Target, a GIY-YIG domain-containing protein from Pseudomonadota: MKQPCVYILASNRNGTLYIGVTADLRARIWQHRTATDKGFTQRYDVGQLVHFELHDSMENAILREKRLKKWRRAWKLDLIEKHNPDWNDLFDSLNA

Starting nanobody binder, numbered sequentially: EVQLVESGGGLVQPGGSLRLSCAASGFTFSSTYFSWVRQAPGKGLEWIGEILKNGGTNYNPSLKSLVTISRDNSKNTLYLQMNSLRAEDTATYYCTADLITYGIAILIKTYWGQGTTVTVSS

Predicted starting complex, target first:
Amino acid sequence: MKQPCVYILASNRNGTLYIGVTADLRARIWQHRTATDKGFTQRYDVGQLVHFELHDSMENAILREKRLKKWRRAWKLDLIEKHNPDWNDLFDSLNA
Amino acid sequence: EVQLVESGGGLVQPGGSLRLSCAASGFTFSSTYFSWVRQAPGKGLEWIGEILKNGGTNYNPSLKSLVTISRDNSKNTLYLQMNSLRAEDTATYYCTADLITYGIAILIKTYWGQGTTVTVSS
């Protein structure tokens, strides 16, 4: 499914967070989990998909990502826990 | 049809104050999530802050001391109060509305006004 998405990865419950934006969420999360890159997510073992949201344009998704990166940690945790209180890895839910 | 119309922009001297308005129609105002965003000439979009349906606000930390967002549900109007304005606050200011559909996935549709221009200059 190719749709603009903003997502949050975590190392574990209440762990290290990574915020990203993509046009292909499934492919991007797979890349994060299997990538050979020395990016932030590999360096900090951040791979569990704990939040995602679909947007109507890449421009709106990019703005949302920039907003979230400026949020305090507590607000990011509230966003995750509003719809994923158990911090489940949501990657398998992308399989429809 | 969803409409957002900003007003209140103009020329203001450094140190001045200005209140922008955003008139909204075509959706249920009292249940909608709003933001203010600005774009300085030659720069990218900068988020200013947001206001929840219950009146709670979140601000860009770099702007928190300079801005206040409020809403008047009886007038379907969103406000941005700006104080102690500086030349770097010169920008086009936009209001946005996020209409959210909750389901298997969270879907967000964002509507934008046309913007109102603020120029801070002596």

All structures and outcomes here were computed, not measured.

## Variant 1

The predicted outcome for binder mutations Ser35 to Ile, Glu50 to Asp, Leu107 to Asp and Lys109 to Ser was a large loss against the parent sequence, the best design so far. In the parent, Ser35 (CDR1) hydrogen-bonded to the target's helical Arg67, and Glu50 (CDR2) formed a salt bridge with it. The variant could not be placed reliably, so disruption around Arg67 was only a possible cause.

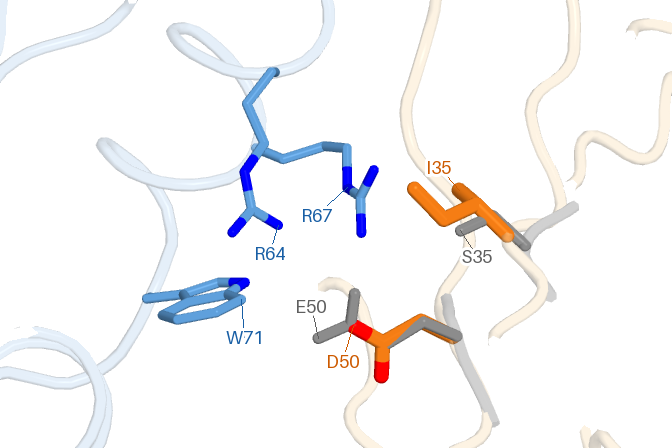
Glu50 to Asp and Ser35 to Ile overlaid on the parent pose, with old side chains gray, new ones orange and target Arg64, Arg67 and Trp71 blue. Only one of the repeated predictions is pictured each time, with dashes for its possible hydrogen bonds; some don't hold up in repeat predictions, and the text doesn't count them.

## Variant 2

With Ile108 to Val in CDR3, predicted affinity stayed about level. Valine still lay against target Glu53 and His55 and kept the backbone hydrogen bond to Leu54, though not to Asp56. The smaller branched side chain apparently sufficed, but was not adopted.

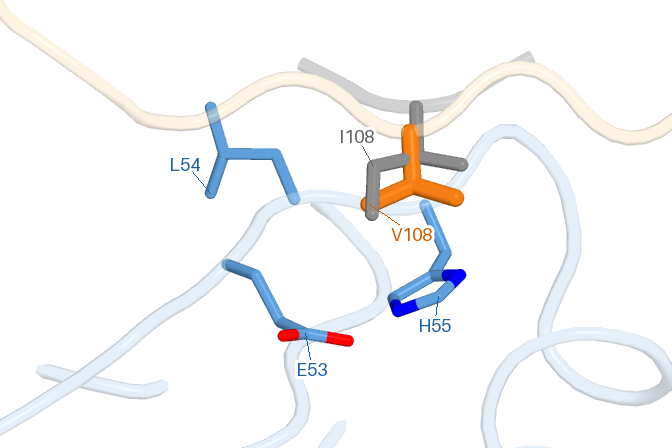
Ile108 to Val beside target Glu53, Leu54 and His55.

## Variant 3

Tyr33 to Lys, Ser35 to Arg, Asn58 to Asp and Thr110 to Asn read as a large loss in predicted affinity. No dependable complex emerged. Added positive charge near target Arg64 and Arg67 may have hurt, as may replacing Thr110, which had contacted target Asp56 and Asn60.

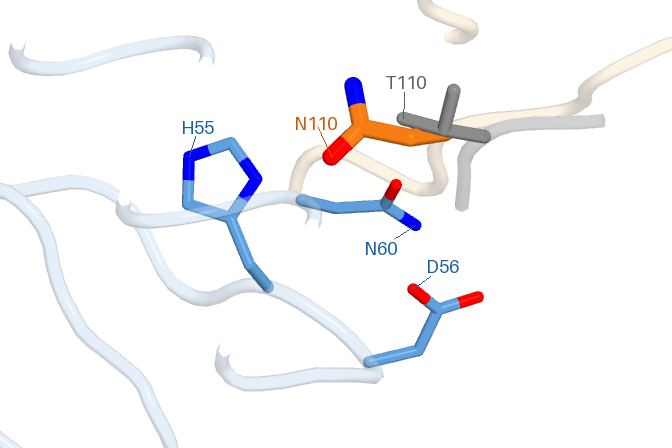
Thr110 to Asn beside target His55, Asp56 and Asn60.

## Variant 4

The Asp98 to Asn variant was predicted to associate less readily than the parent sequence. This CDR3 aspartate had formed a salt bridge with target Arg67, which asparagine only grazed. Since the side chains are similar in size, the missing charge was the likely cause.

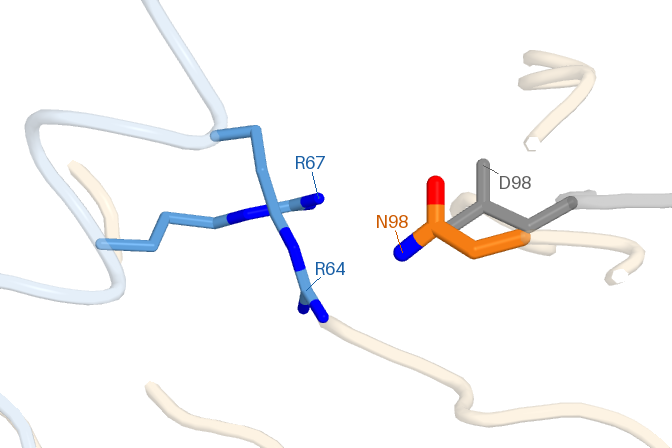
Asp98 to Asn with target Arg64 and Arg67.

## Variant 5

For Tyr33 to Phe, Asn58 to Ala, Ile108 to Leu and Thr110 to Ser, the computed binding outcome was a large loss. Asn58 had rested on target Trp75, while Ile108 and Thr110 had made backbone hydrogen bonds to target Asp56. Modest packing changes may have added up, but the variant's position was too uncertain to tell.

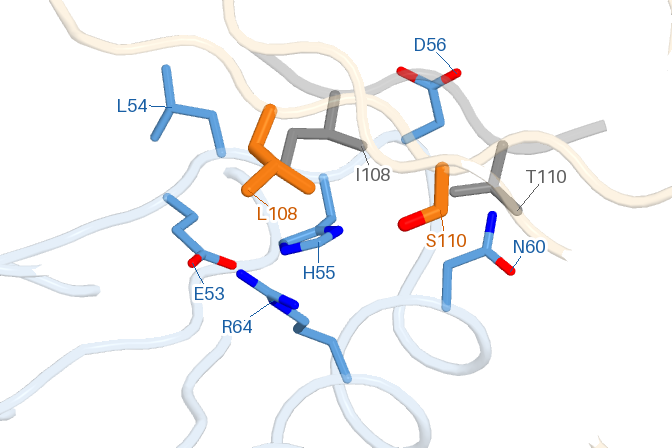
Ile108 to Leu and Thr110 to Ser with target Glu53, Leu54, His55, Asp56, Asn60 and Arg64.

## Variant 6

With Ile106 to Phe in CDR3, predicted affinity fell. Isoleucine had fitted against target Glu53 and His83 while its backbone paired with the strand residue Leu54. The variant had no reliable placement, perhaps because the ring was too bulky for this site.

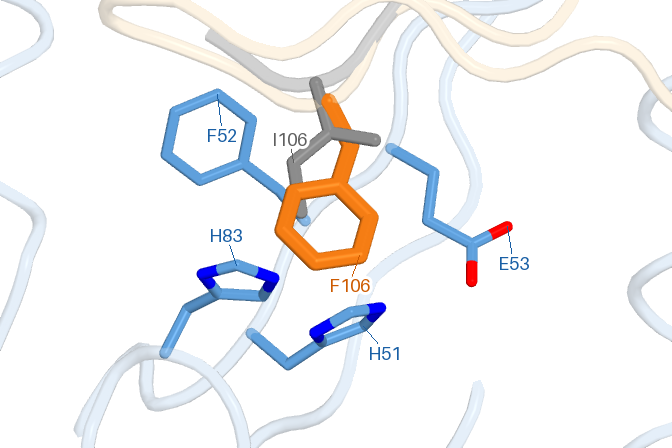
Ile106 to Phe near target His51, Phe52, Glu53 and His83.

## Variant 7

Ala105 to Phe in CDR3 read as a gain in predicted affinity. Alanine had touched only target Leu54, whereas phenylalanine also reached Met1 and Phe52, probably burying more of this hydrophobic patch. The mutation entered the parent sequence.

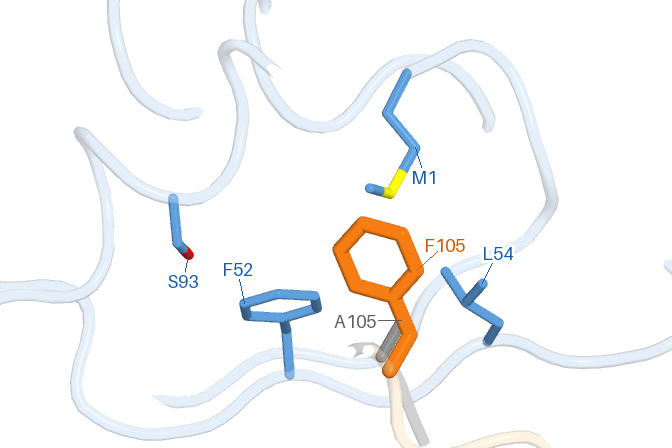
Ala105 to Phe with target Met1, Phe52, Leu54 and Ser93.

## Variant 8

Carrying Asn58 to Glu, Phe105 to Leu, Leu107 to Glu and Lys109 to Arg, the binder was predicted to associate about as readily as its parent. Glu58 gained a salt bridge to target Arg72, Leu105 covered the same patch as phenylalanine, and Glu107 still met target Leu54. The added contacts brought no evident net benefit, and nothing was kept.

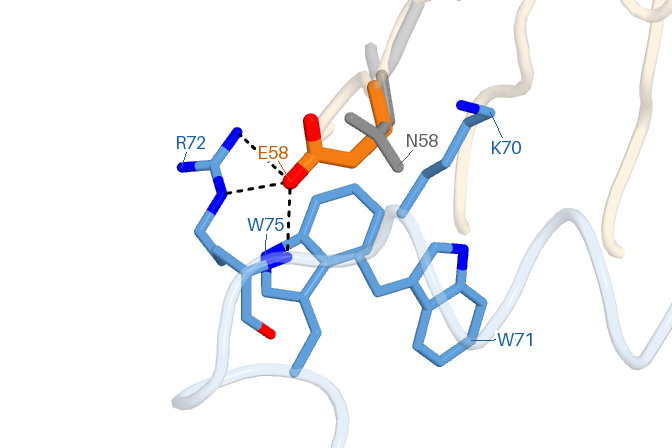
Asn58 to Glu with target Lys70, Trp71, Arg72 and Trp75.

## Variant 9

The predicted binding outcome for Asp98 to Arg was a large loss. The mutation replaced the acidic partner of target Arg67 with a like charge, and no credible complex remained. Repulsion plausibly explained why this cost more than neutral asparagine had.

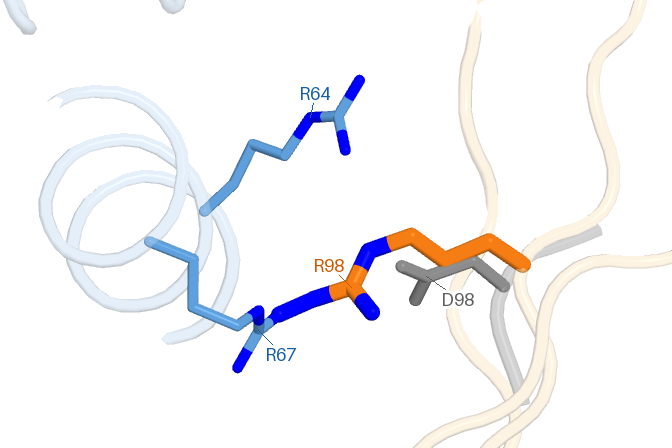
Asp98 to Arg with target Arg64 and Arg67.

## Variant 10

With Tyr33 to Asp, Lys53 to Ser, Phe105 to Pro and Lys109 to Pro, modelled affinity hardly moved. Pro105 retained target Phe52 and Leu54 but lost Met1, while the binder's unchanged Asp98 gained a salt bridge to target Arg64. These shifts may have cancelled, as the other mutated positions made little contact. The parent sequence stood.

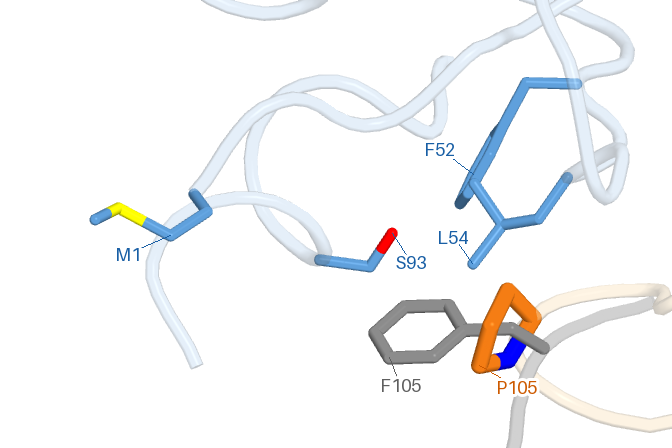
Phe105 to Pro with target Met1, Phe52, Leu54 and Ser93.

## Variant 11

Asp98 to Glu came out as a gain in predicted affinity. Aspartate had paired with target Arg67 alone, whereas glutamate formed salt bridges with Arg64 and Arg67. Its extra methylene probably put the charge within reach of both. Glu98 was carried forward.

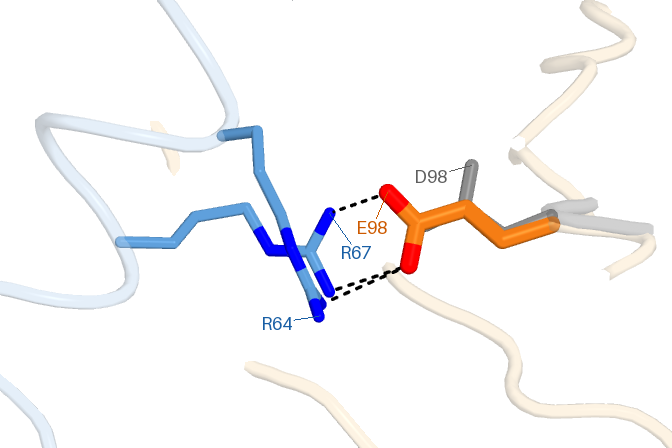
Asp98 to Glu with target Arg64 and Arg67.

## Variant 12

The variant combining Tyr33 to Asp, Gly56 to Ala, Ile104 to Leu and Leu107 to Ile was predicted to associate more readily than its parent. Ala56 in CDR2 settled against target Trp75, which glycine had only brushed. Ile107 stayed on target Leu54, and positions 33 and 104 had no consistent contact before or after. The added methyl group may have helped, but its effect was not isolated. All four mutations were kept.

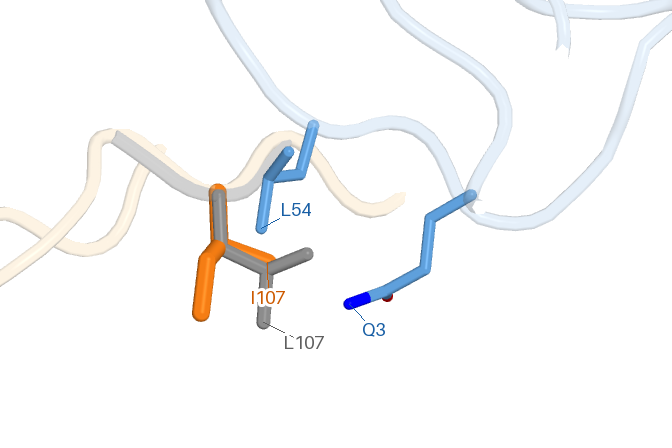
Leu107 to Ile beside target Gln3 and Leu54.

## Variant 13

For Ile106 to Lys, the predicted binding outcome was a large loss. Lysine gave up the packing against target Glu53 and His83 and the backbone bond to Leu54. Farther away, binder Leu52 and Ala56 came off target Trp75. Despite the nearby glutamate, the site seemed to prefer a compact hydrophobic residue to a flexible cation.

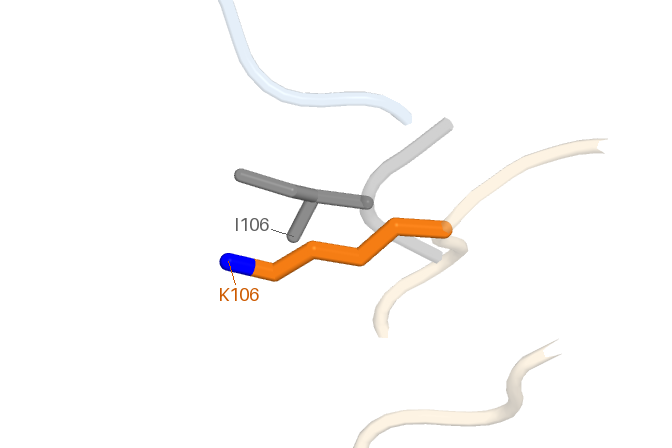
Ile106 to Lys, with the parent binder overlaid on the variant's pose.

## Variant 14

With Asn58 to Met, Glu98 to Gln, Ile106 to His and Thr110 to Lys, predicted affinity fell sharply. The binding geometry was unresolved. Removing the charge facing target Arg64 and Arg67 and replacing Ile106 both echoed earlier losses, though neither could be singled out.

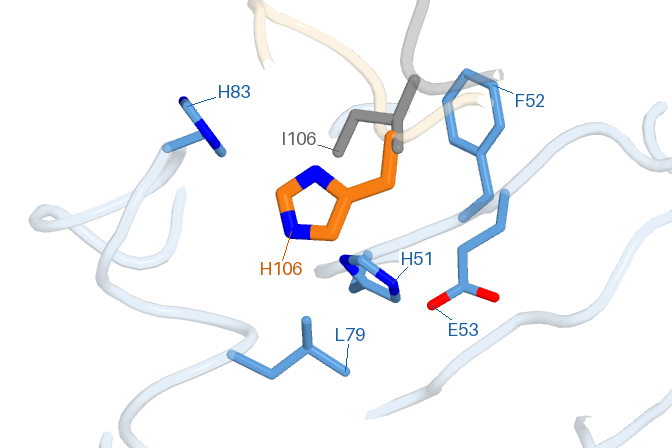
Ile106 to His near target His51, Phe52, Glu53, Leu79 and His83.

## Variant 15

Asn58 to Leu in CDR2 made no real difference to predicted affinity. Leucine kept the contact with target Trp75 and added Lys70 and Trp71, suggesting that extra packing here was worth little. The parent retained Asn58.

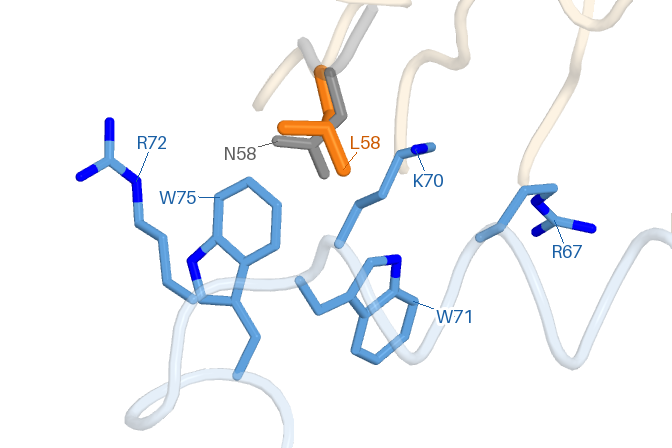
Asn58 to Leu with target Arg67, Lys70, Trp71, Arg72 and Trp75.

## Variant 16

The Ser35 to Arg variant was expected to associate less readily than the parent sequence. Serine had only skimmed target Arg67 in this parent, whereas arginine pressed against it, probably causing repulsion. Binder Tyr102 also lost contact with target His83.

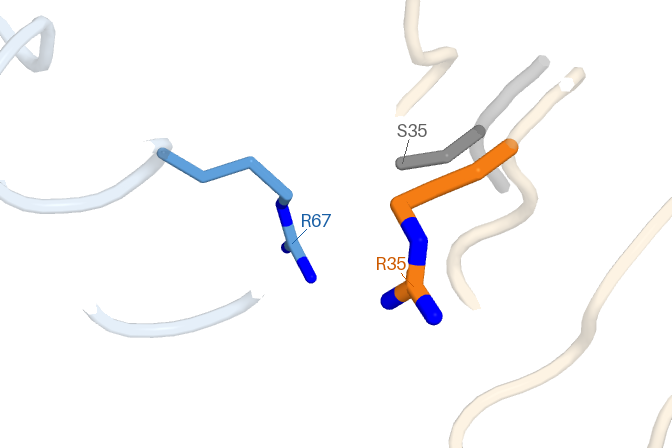
Ser35 to Arg beside target Arg67.

## Variant 17

The computed binding outcome for Ser35 to Glu, Leu52 to Phe, Glu98 to Asp and Tyr102 to Arg was a large loss. Glu35 gained a salt bridge to target Arg67 and Phe52 reached target Trp71, but Asp98 no longer bridged to target Arg64. In CDR3, Tyr102 had hydrogen-bonded to target Lys82 and leaned on His83; arginine instead put a like charge beside Lys82. These costs presumably outweighed the new contacts.

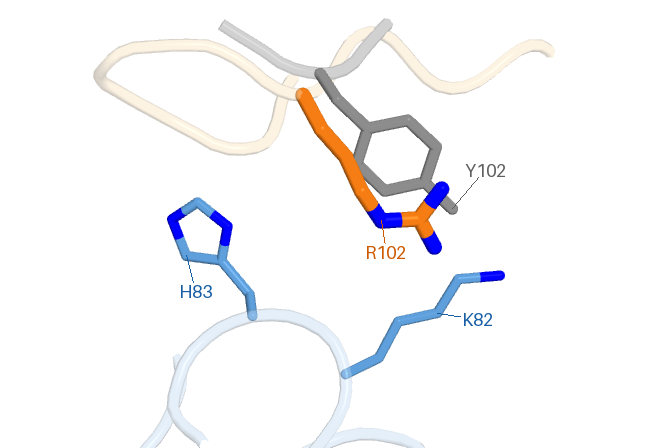
Tyr102 to Arg with target Lys82 and His83.

## Variant 18

With Ser35 to Asp, Leu52 to Tyr, Glu98 to Arg and Ile108 to Tyr, predicted affinity dropped steeply. No trustworthy arrangement was found. Charge reversal opposite target Arg64 and Arg67 was a likely contributor, and Tyr108 may have crowded target Glu53 and His55.

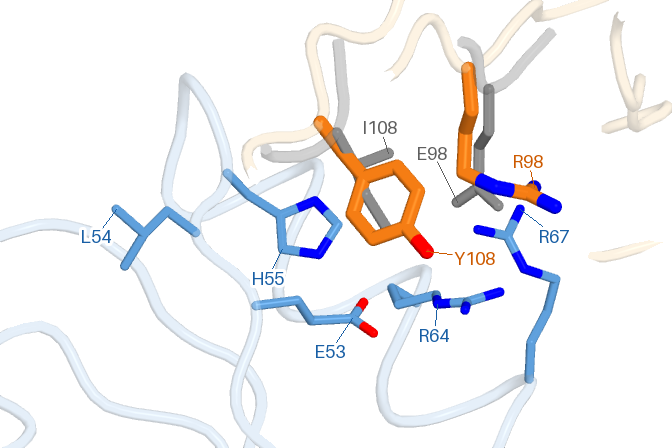
Ile108 to Tyr and Glu98 to Arg with target Glu53, Leu54, His55, Arg64 and Arg67.

## Best design

Variant 12 was the best overall, with a confidently modelled interface and far better predicted binding than the start. It carried Tyr33 to Asp, Gly56 to Ala, Asp98 to Glu, Ile104 to Leu, Ala105 to Phe and Leu107 to Ile.

Final sequence: EVQLVESGGGLVQPGGSLRLSCAASGFTFSSTDFSWVRQAPGKGLEWIGEILKNGATNYNPSLKSLVTISRDNSKNTLYLQMNSLRAEDTATYYCTAELITYGLFIIIKTYWGQGTTVTVSS

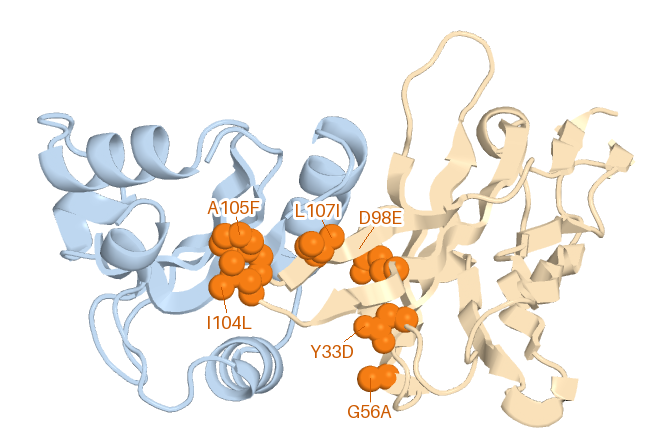
The final complex, with the target pale blue, the binder pale orange and mutated side chains as orange spheres.

## What the predictions favored

The predictions favored acidic binder residues facing the target's helical arginines: Glu50 for Arg67, and Glu98 for Arg64 and Arg67. Along the target's Phe52 to His55 stretch they favored a hydrophobic CDR3, with Phe105 covering the nonpolar patch and Ile106 and Ile108 pairing through their backbones with target Leu54. Valine was tolerated at 108. Around this core, binder Tyr102 met target Lys82 and His83, binder Leu52, Ala56 and Asn58 covered target Trp75, and binder Thr110 and Trp112 held target Asn60.

The predictions argued against arginine at binder positions 35 and 98, neutralizing the acid at 98, and aromatic or positively charged replacements for Ile106. Extra contacts from position 58 brought no clear predicted gain.